# Substitutions in a minibinder against a Holophagaceae DUF2007 protein

The starting design was a 63-residue, three-helix minibinder modelled against a DUF2007 domain-containing protein from Holophagaceae.

Target sequence: MKAVHEAINLREGNLIAVYLCEKGVPAEVRGGAHHSVRGELYNIRGLLPEVWVLDDADAPRAKAFVQDYLELLRKAPEGEPWTCPACGEVLEPQFQSCWKCQGERQA

Starting binder sequence: NRSERIRRFKRENAQRFVRYFRRQGMSKFSALFEFDRMRDGLLSDDEINELLQAFLATWRALQ

Modelled complex:
């Protein structure tokens, strides 16, 4: 096993691990203590979680996929919130139809 | 409080989101990524991770 990325928190680590697995690179998150015990000190002292690949041979490919993931983070959703005309749910701009009632965005 | 409302909203609607994302033809990662970033709030890392794990469990159960 080999570490390929130091994540800023468990949220990022878990998302990257799911991404790598979907790309065919078995991976898991290791380390990191949750900071709820005494707060900020654990986040400062290298208690950050790490993404590990199960097969060392995958490490170069995995590092490239991590960069792809980080690029996804740089892309902000475009547009304005909208209201579903069928049920009135207020939706974030990335939704193309209503997740609640499946109503279409206004044409 | 606002963070509690966001947790409840995501938890109560996780099954609807899973069905919606699957109907859109989204991969597990793409669905998880969108679920994570929607209604960004003042949730702790532990609270967020719990919601993501519950989402993944729901995703697996509703295939």
């Amino acid at each position: 096993m080999k570490a390929v990325h130091e994540a800023i928190n468990l949220r990022e680590g878990n998302l990257i691990a799911v991404y790598l697995c979907e790309k065919g690179v078995p991976a898991e998150v290791r380390g990191g203590a949750h900071h709820s015990v005494r707060g900020e000190l654990y986040n400062i002292r290298g208690l950050l979680p790490e993404v590990w690949v199960l097969d060392d041979a995958d490490a170069p490919r995995a590092k490239a996929f991590v960069q792809d993931y980080l690029e996804l983070l740089r892309k902000a959703p475009e547009g304005e919130p909208w209201t579903c005309p069928a049920c009135g749910e207020v939706l974030e701009p990335q939704f193309q139809s209503c997740w609640k009632c499946q109503g279409e965005r206004q044409a | 409080n606002r963070s509690e409302r966001i947790r409840r909203f995501k938890r109560e609607n996780a099954q609807r989101f899973v069905r919606y994302f699957r109907r859109q033809g989204m991969s597990k990662f793409s669905a998880l990524f969108e679920f994570d970033r929607m209604r960004d709030g003042l949730l702790s890392d532990d609270e967020i991770n719990e919601l993501l794990q519950a989402f993944l469990a729901t995703w697996r159960a509703l295939q």

Binder helix 1 lay along the target loop spanning Phe95 to Trp99. Helix 2 rested against the target's helical face, including Leu15, Val18, Tyr19, Tyr69, Leu72 and Leu73, while helix 3 ran past target Asn9, Arg11 and Asn14.

All structures and binding effects here were computed, and none was measured experimentally. Each mutant carried one binder substitution and was compared with the parent, meaning the best design up to that point.

## p.Phe33Glu

Binder Phe33, in helix 2, sat against target Tyr69, Leu72 and Leu73. Replacing it with glutamate was predicted to weaken binding greatly, and the mutant could not be placed reliably on the target. A carboxylate was probably a poor match for this hydrophobic patch, where it would shed water without gaining a charged partner.

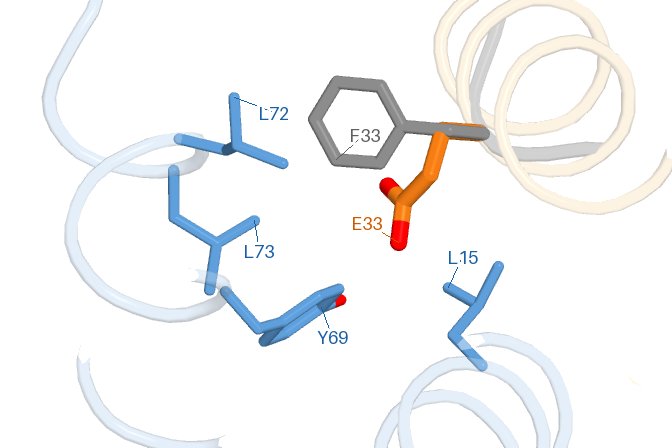
Binder p.Phe33Glu, overlaid on the parent's pose, with the old side chain in gray, the new in orange and target Leu15, Tyr69, Leu72 and Leu73 in blue. Throughout, dashed lines are the polar contacts of just the one model drawn; the discussion ignores those that don't recur across predictions.

## p.Tyr20Trp

In helix 1, binder Tyr20 contacted target Phe95, Ser97, Cys98 and Trp99 and hydrogen-bonded to Ser97. With tryptophan, predicted binding was reduced. The new ring kept those interactions, but binder Met38 lost target Phe95 and binder Phe29 lost its backbone hydrogen bond to target Glu22. The bulkier ring may have disturbed the fit elsewhere.

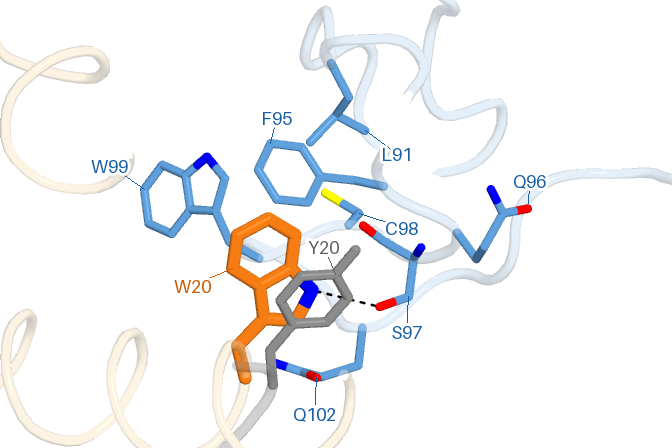
Binder p.Tyr20Trp beside target Phe95, Ser97, Cys98 and Trp99.

## p.Gln24Asn

Binder Gln24, in helix 1, only grazed target Ser97. Shortening it to asparagine was predicted to weaken binding. Asn24 grazed the same serine, so the contacts did not explain the loss.

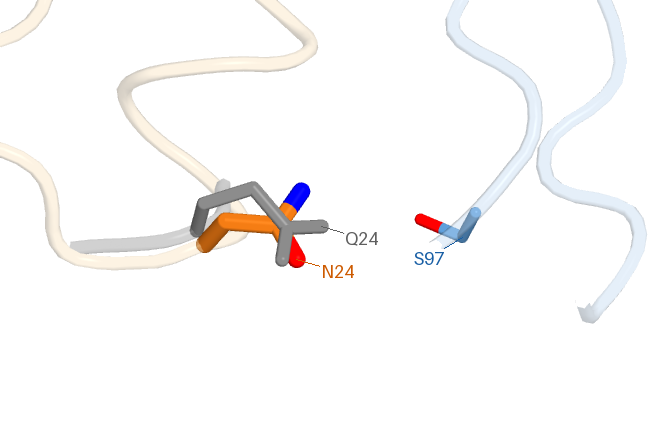
Binder p.Gln24Asn near target Ser97.

## p.Phe29Asn

Binder Phe29, in helix 2, nestled among target Val18, Tyr19, Tyr69 and Leu72, with its backbone hydrogen-bonded to Glu22. Predicted binding was sharply reduced by asparagine, and no dependable complex emerged. A small polar amide presumably could not cover the nonpolar surface that the ring had covered.

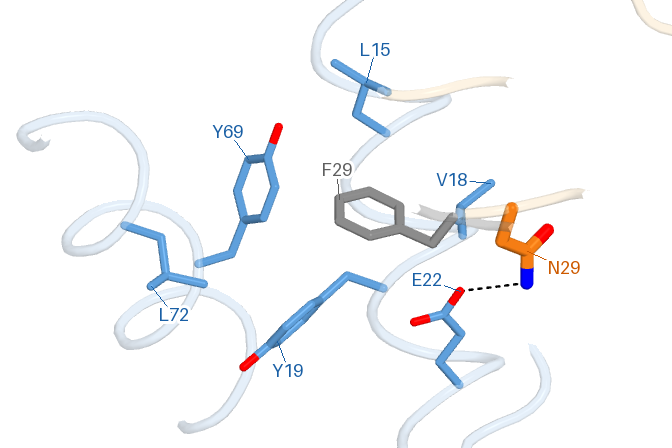
Binder p.Phe29Asn among target Leu15, Val18, Tyr19, Glu22, Tyr69 and Leu72.

## p.Asp45His

Binder Asp45, in helix 3, lay against target Asn9 and His35. Histidine here was predicted to weaken binding severely, leaving the binder's placement uncertain. Losing a negative charge near target Arg11 may have contributed, as may the extra bulk.

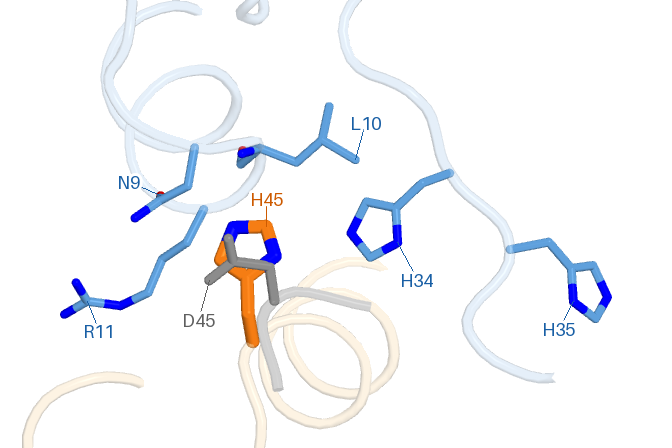
Binder p.Asp45His with target Asn9, Arg11, His34 and His35.

## p.Arg37Glu

From helix 2, binder Arg37 made only glancing contact with target Arg11, Lys75, Pro77, Glu92 and Gln94. The charge reversal greatly reduced predicted binding and gave no trustworthy pose. Such light contacts offered little explanation, although repulsion from target Glu92 or neighbouring binder acids was possible.

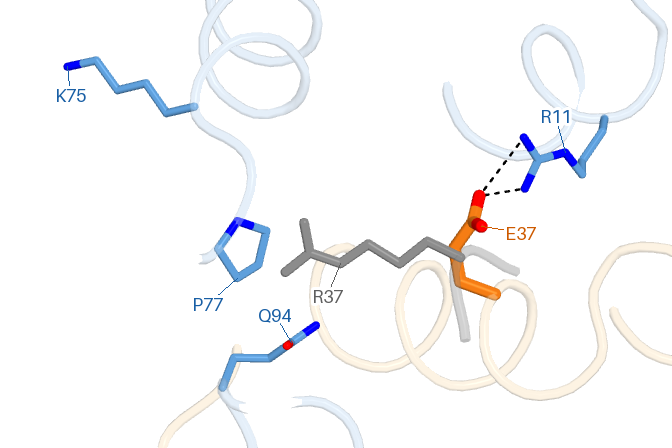
Binder p.Arg37Glu near target Arg11, Lys75, Pro77 and Gln94.

## p.Asp36Ser

Binder Asp36, in helix 2, formed a salt bridge with target Arg11 and also touched Leu15. With serine, predicted binding was essentially unchanged. Ser36 scarcely reached either residue, while binder Met38 gained contact with target Glu92. The salt bridge apparently added little net benefit, as is common for ion pairs competing with water. The parent was retained.

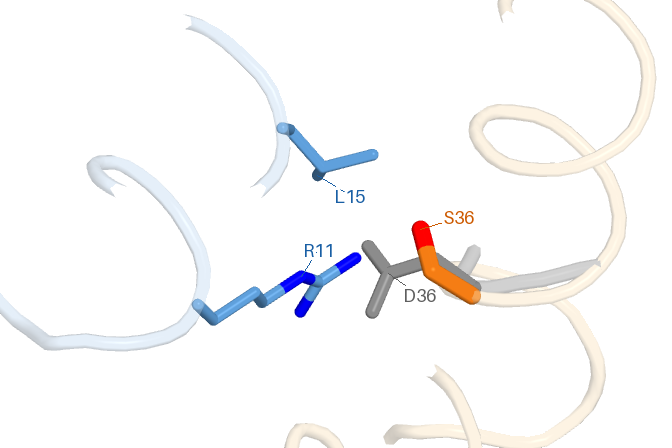
Binder p.Asp36Ser beside target Arg11 and Leu15.

## p.Ser27His

Binder Ser27, in the loop before helix 2, hydrogen-bonded to target Glu22. Exchanging it for histidine was predicted to weaken binding markedly, and the modelled arrangement became unreliable. A small hydroxyl likely suited this turn, where an imidazole could crowd the glutamate or distort the start of the helix.

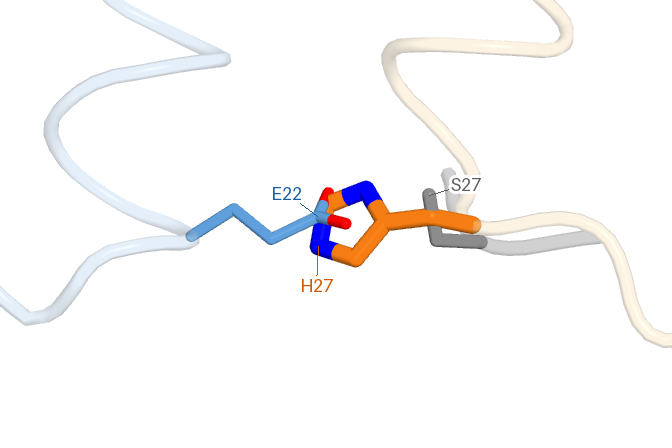
Binder p.Ser27His, overlaid on the parent's pose, next to target Glu22.

## p.Phe21His

Binder Phe21, in helix 1, leaned on target Phe95. Predicted binding fell steeply with histidine. His21 only brushed Phe95, and binder Met38 lost that residue too, although binder Phe17 moved into contact with it. The smaller, more polar ring probably loosened the hydrophobic cluster around the target's phenylalanine.

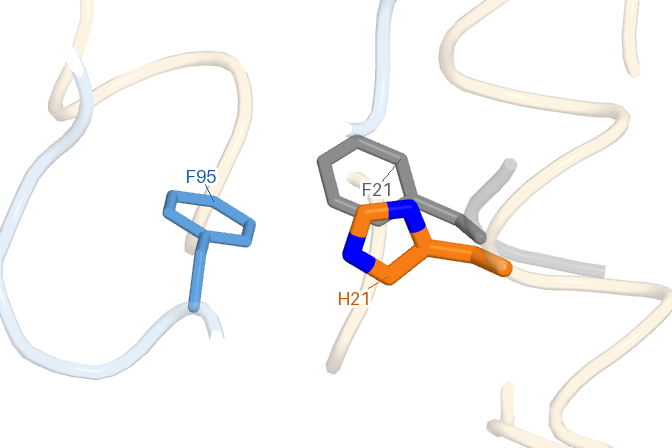
Binder p.Phe21His beside target Phe95.

## p.Tyr20Asp

This mutant put aspartate in place of binder Tyr20, the ring that lay along target Phe95 to Trp99 and hydrogen-bonded to Ser97. Predicted binding stayed about the same, and the parent was retained.

Asp20 made no lasting target contact, and the binder shifted. Target Trp99 exchanged binder Asn13, Arg16 and Phe17 for Arg2 and Arg5, with Arg2 also forming a salt bridge to target Glu92. This alternative seating seemed to compensate for the missing ring, whereas tryptophan had kept the original contacts with a less favorable fit.

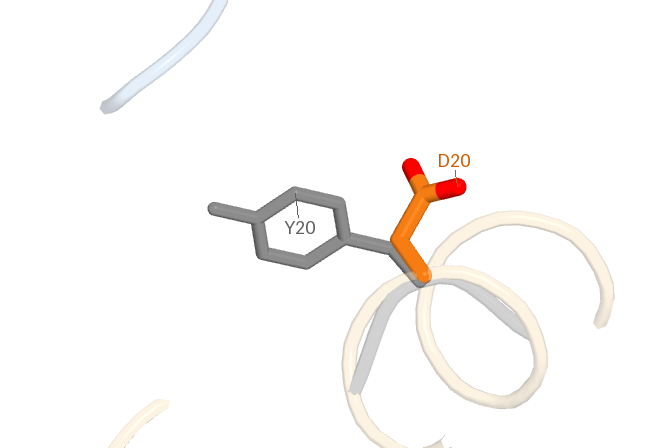
Binder p.Tyr20Asp, with the parent overlaid on the new pose and no target residue near enough to draw.

## p.Phe29Met

Methionine replaced binder Phe29, whose ring sat among target Val18, Tyr19, Tyr69 and Leu72. The substitution was predicted to weaken binding drastically, and no convincing pose remained. Taken with the asparagine mutant, this suggested that hydrophobicity alone was insufficient and that the site favored a broad, rigid ring.

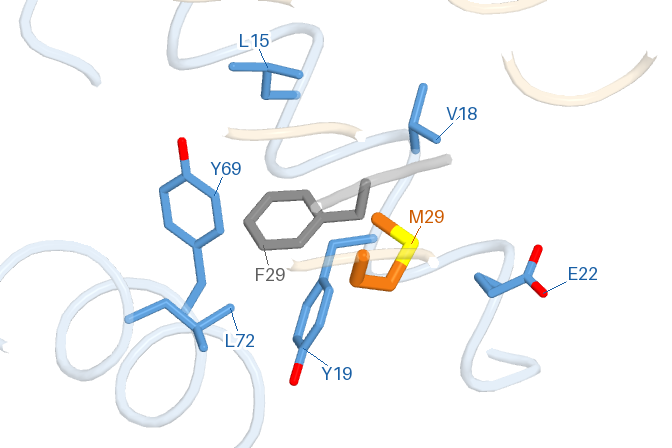
Binder p.Phe29Met among target Leu15, Val18, Tyr19, Glu22, Tyr69 and Leu72.

## p.Arg39Val

Binder Arg39, in helix 2, made a salt bridge with target Glu89 and hydrogen bonds to the Val90 backbone and, through its own backbone, to Glu92. With valine, predicted binding was improved, and this mutant became the parent.

Val39 had no persistent target contact. Elsewhere, binder Asp45 gained a salt bridge with target Arg11, binder Asn49 reached the same arginine, and binder Lys28 met target Val18. Binder Asp36 and Leu52 lost their packing against Arg11. Releasing the long arginine's tether may have let the binder settle better on the helical face.

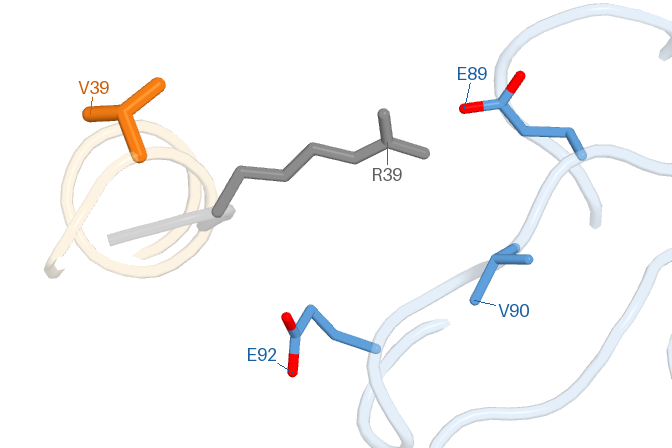
Binder p.Arg39Val near target Glu89, Val90 and Glu92.

## p.Lys10Met

Binder Lys10, in helix 1, had no consistent contact with the target. Methionine was predicted to strengthen binding greatly, and the mutant, which also carried Val39, became the parent.

Met10 itself only skimmed target Phe95, but the pose shifted. Binder Arg2 and Arg5 came against target Trp99, and Arg2 paired with target Glu92. Binder Arg16 and Phe17 left Trp99, and binder Tyr20 left Phe95. An uncharged side chain near Phe95 may have favored this seating of helix 1, which resembled that of p.Tyr20Asp. The gain probably came more from the rearrangement than from methionine's own contact.

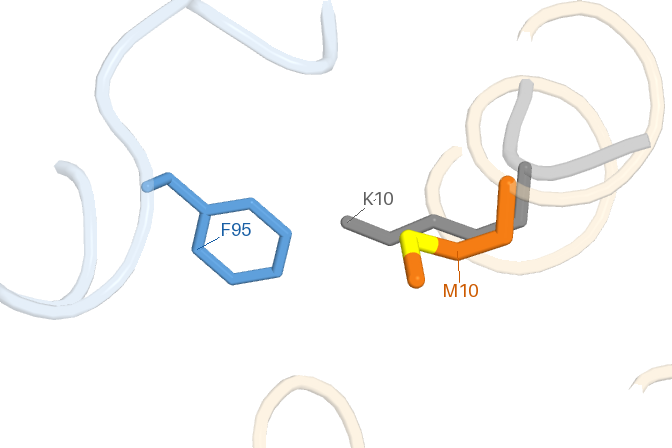
Binder p.Lys10Met near target Phe95, with the previous parent overlaid on the new pose.

## p.Gln53Met

Binder Gln53, in helix 3, lightly touched target Asn14. Methionine left predicted binding practically unchanged, so the parent stayed. Met53 made fuller contact with Asn14, but a nonpolar chain likely gained little against a polar amide.

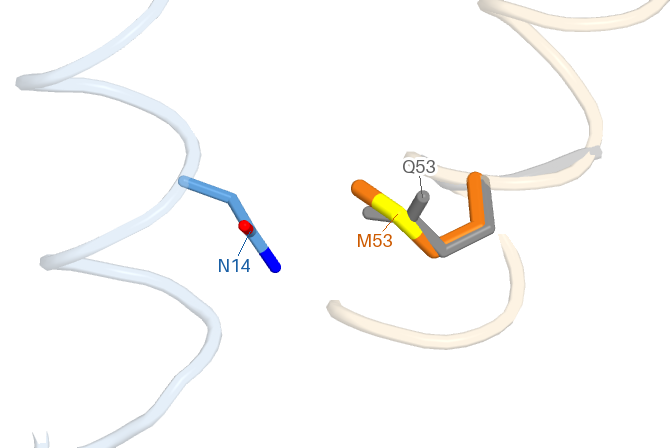
Binder p.Gln53Met beside target Asn14.

## p.Ile6Leu

In the parent's pose, binder Ile6 of helix 1 rested on target Trp99. Its isomer leucine was predicted to weaken binding. Leu6 held no stable target contact, and helix 1 moved back toward its original seating. Binder Asn13, Arg16 and Phe17 returned to Trp99, while Arg2 and Arg5 left it and the salt bridge to target Glu92 broke. The newer pose appeared to depend on isoleucine's branching pattern.

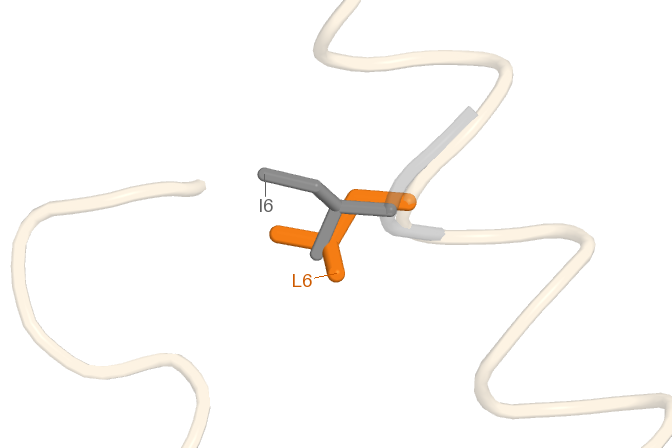
Binder p.Ile6Leu, with the parent overlaid on the new pose and no target residue near enough to draw.

## p.Asp45Arg

Binder Asp45 now hydrogen-bonded to target Asn9 and formed a salt bridge with Arg11. Predicted binding was much reduced with arginine. Arg45 still touched Asn9 but lost both polar interactions, and helix 1 again reverted to its earlier contacts with target Trp99. Together with the histidine mutant, this pointed to a preference for a short, acidic side chain near Arg11.

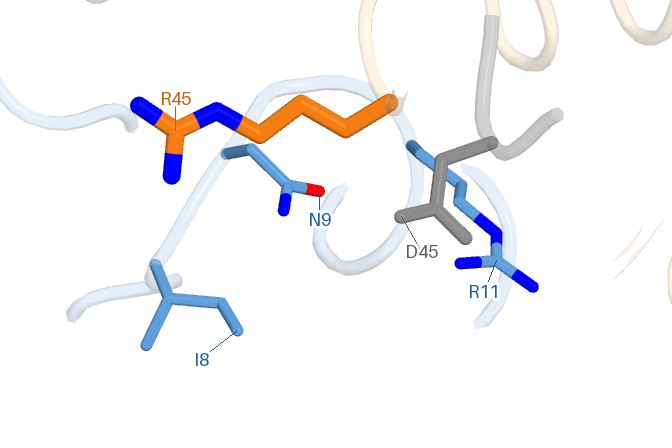
Binder p.Asp45Arg with target Ile8, Asn9 and Arg11.

## The best design and the target's preferences

The best design carried p.Arg39Val and p.Lys10Met. Its predicted binding was far stronger than that of the starting design, and its interface was modelled with confidence.

Final binder sequence: NRSERIRRFMRENAQRFVRYFRRQGMSKFSALFEFDRMVDGLLSDDEINELLQAFLATWRALQ

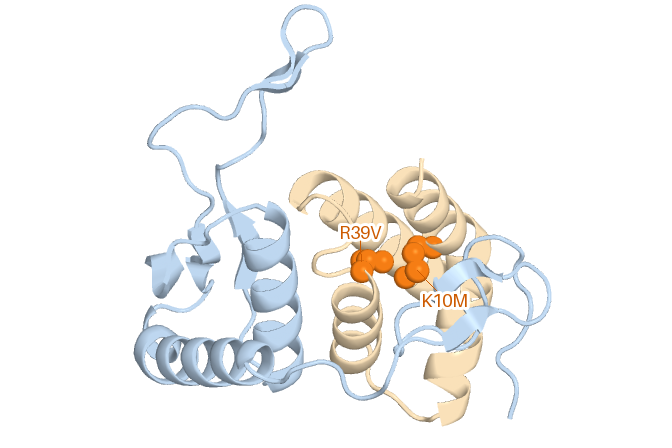
The final complex, with the target in pale blue, the binder in pale orange and the substituted side chains, Met10 and Val39, as orange spheres.

On the target's hydrophobic helical face, the predictions favored phenylalanine at binder positions 29 and 33, alongside Leu32. At the edges they favored a small hydrogen-bonding Ser27 for target Glu22 and an acidic Asp45 for target Asn9 and Arg11.

At the target's Phe95 to Trp99 loop, the preferred pose used the start of helix 1, with binder Arg2, Arg5, Ile6 and Phe9 around Trp99 and Arg2 paired with target Glu92. Of these, only Ile6 was varied. Methionine was favored over lysine at position 10 and valine over arginine at 39, apparently through their effects on the binder's seating.

The predictions argued against polar or flexible replacements for the helix 2 rings, larger non-acidic residues at 45, histidine at 27 and leucine at 6. In the original pose they also disfavored Trp20, His21, Asn24 and Glu37. Positions 36 and 53 tolerated the substitutions tried, and neither a salt bridge nor a closer contact guaranteed stronger predicted binding.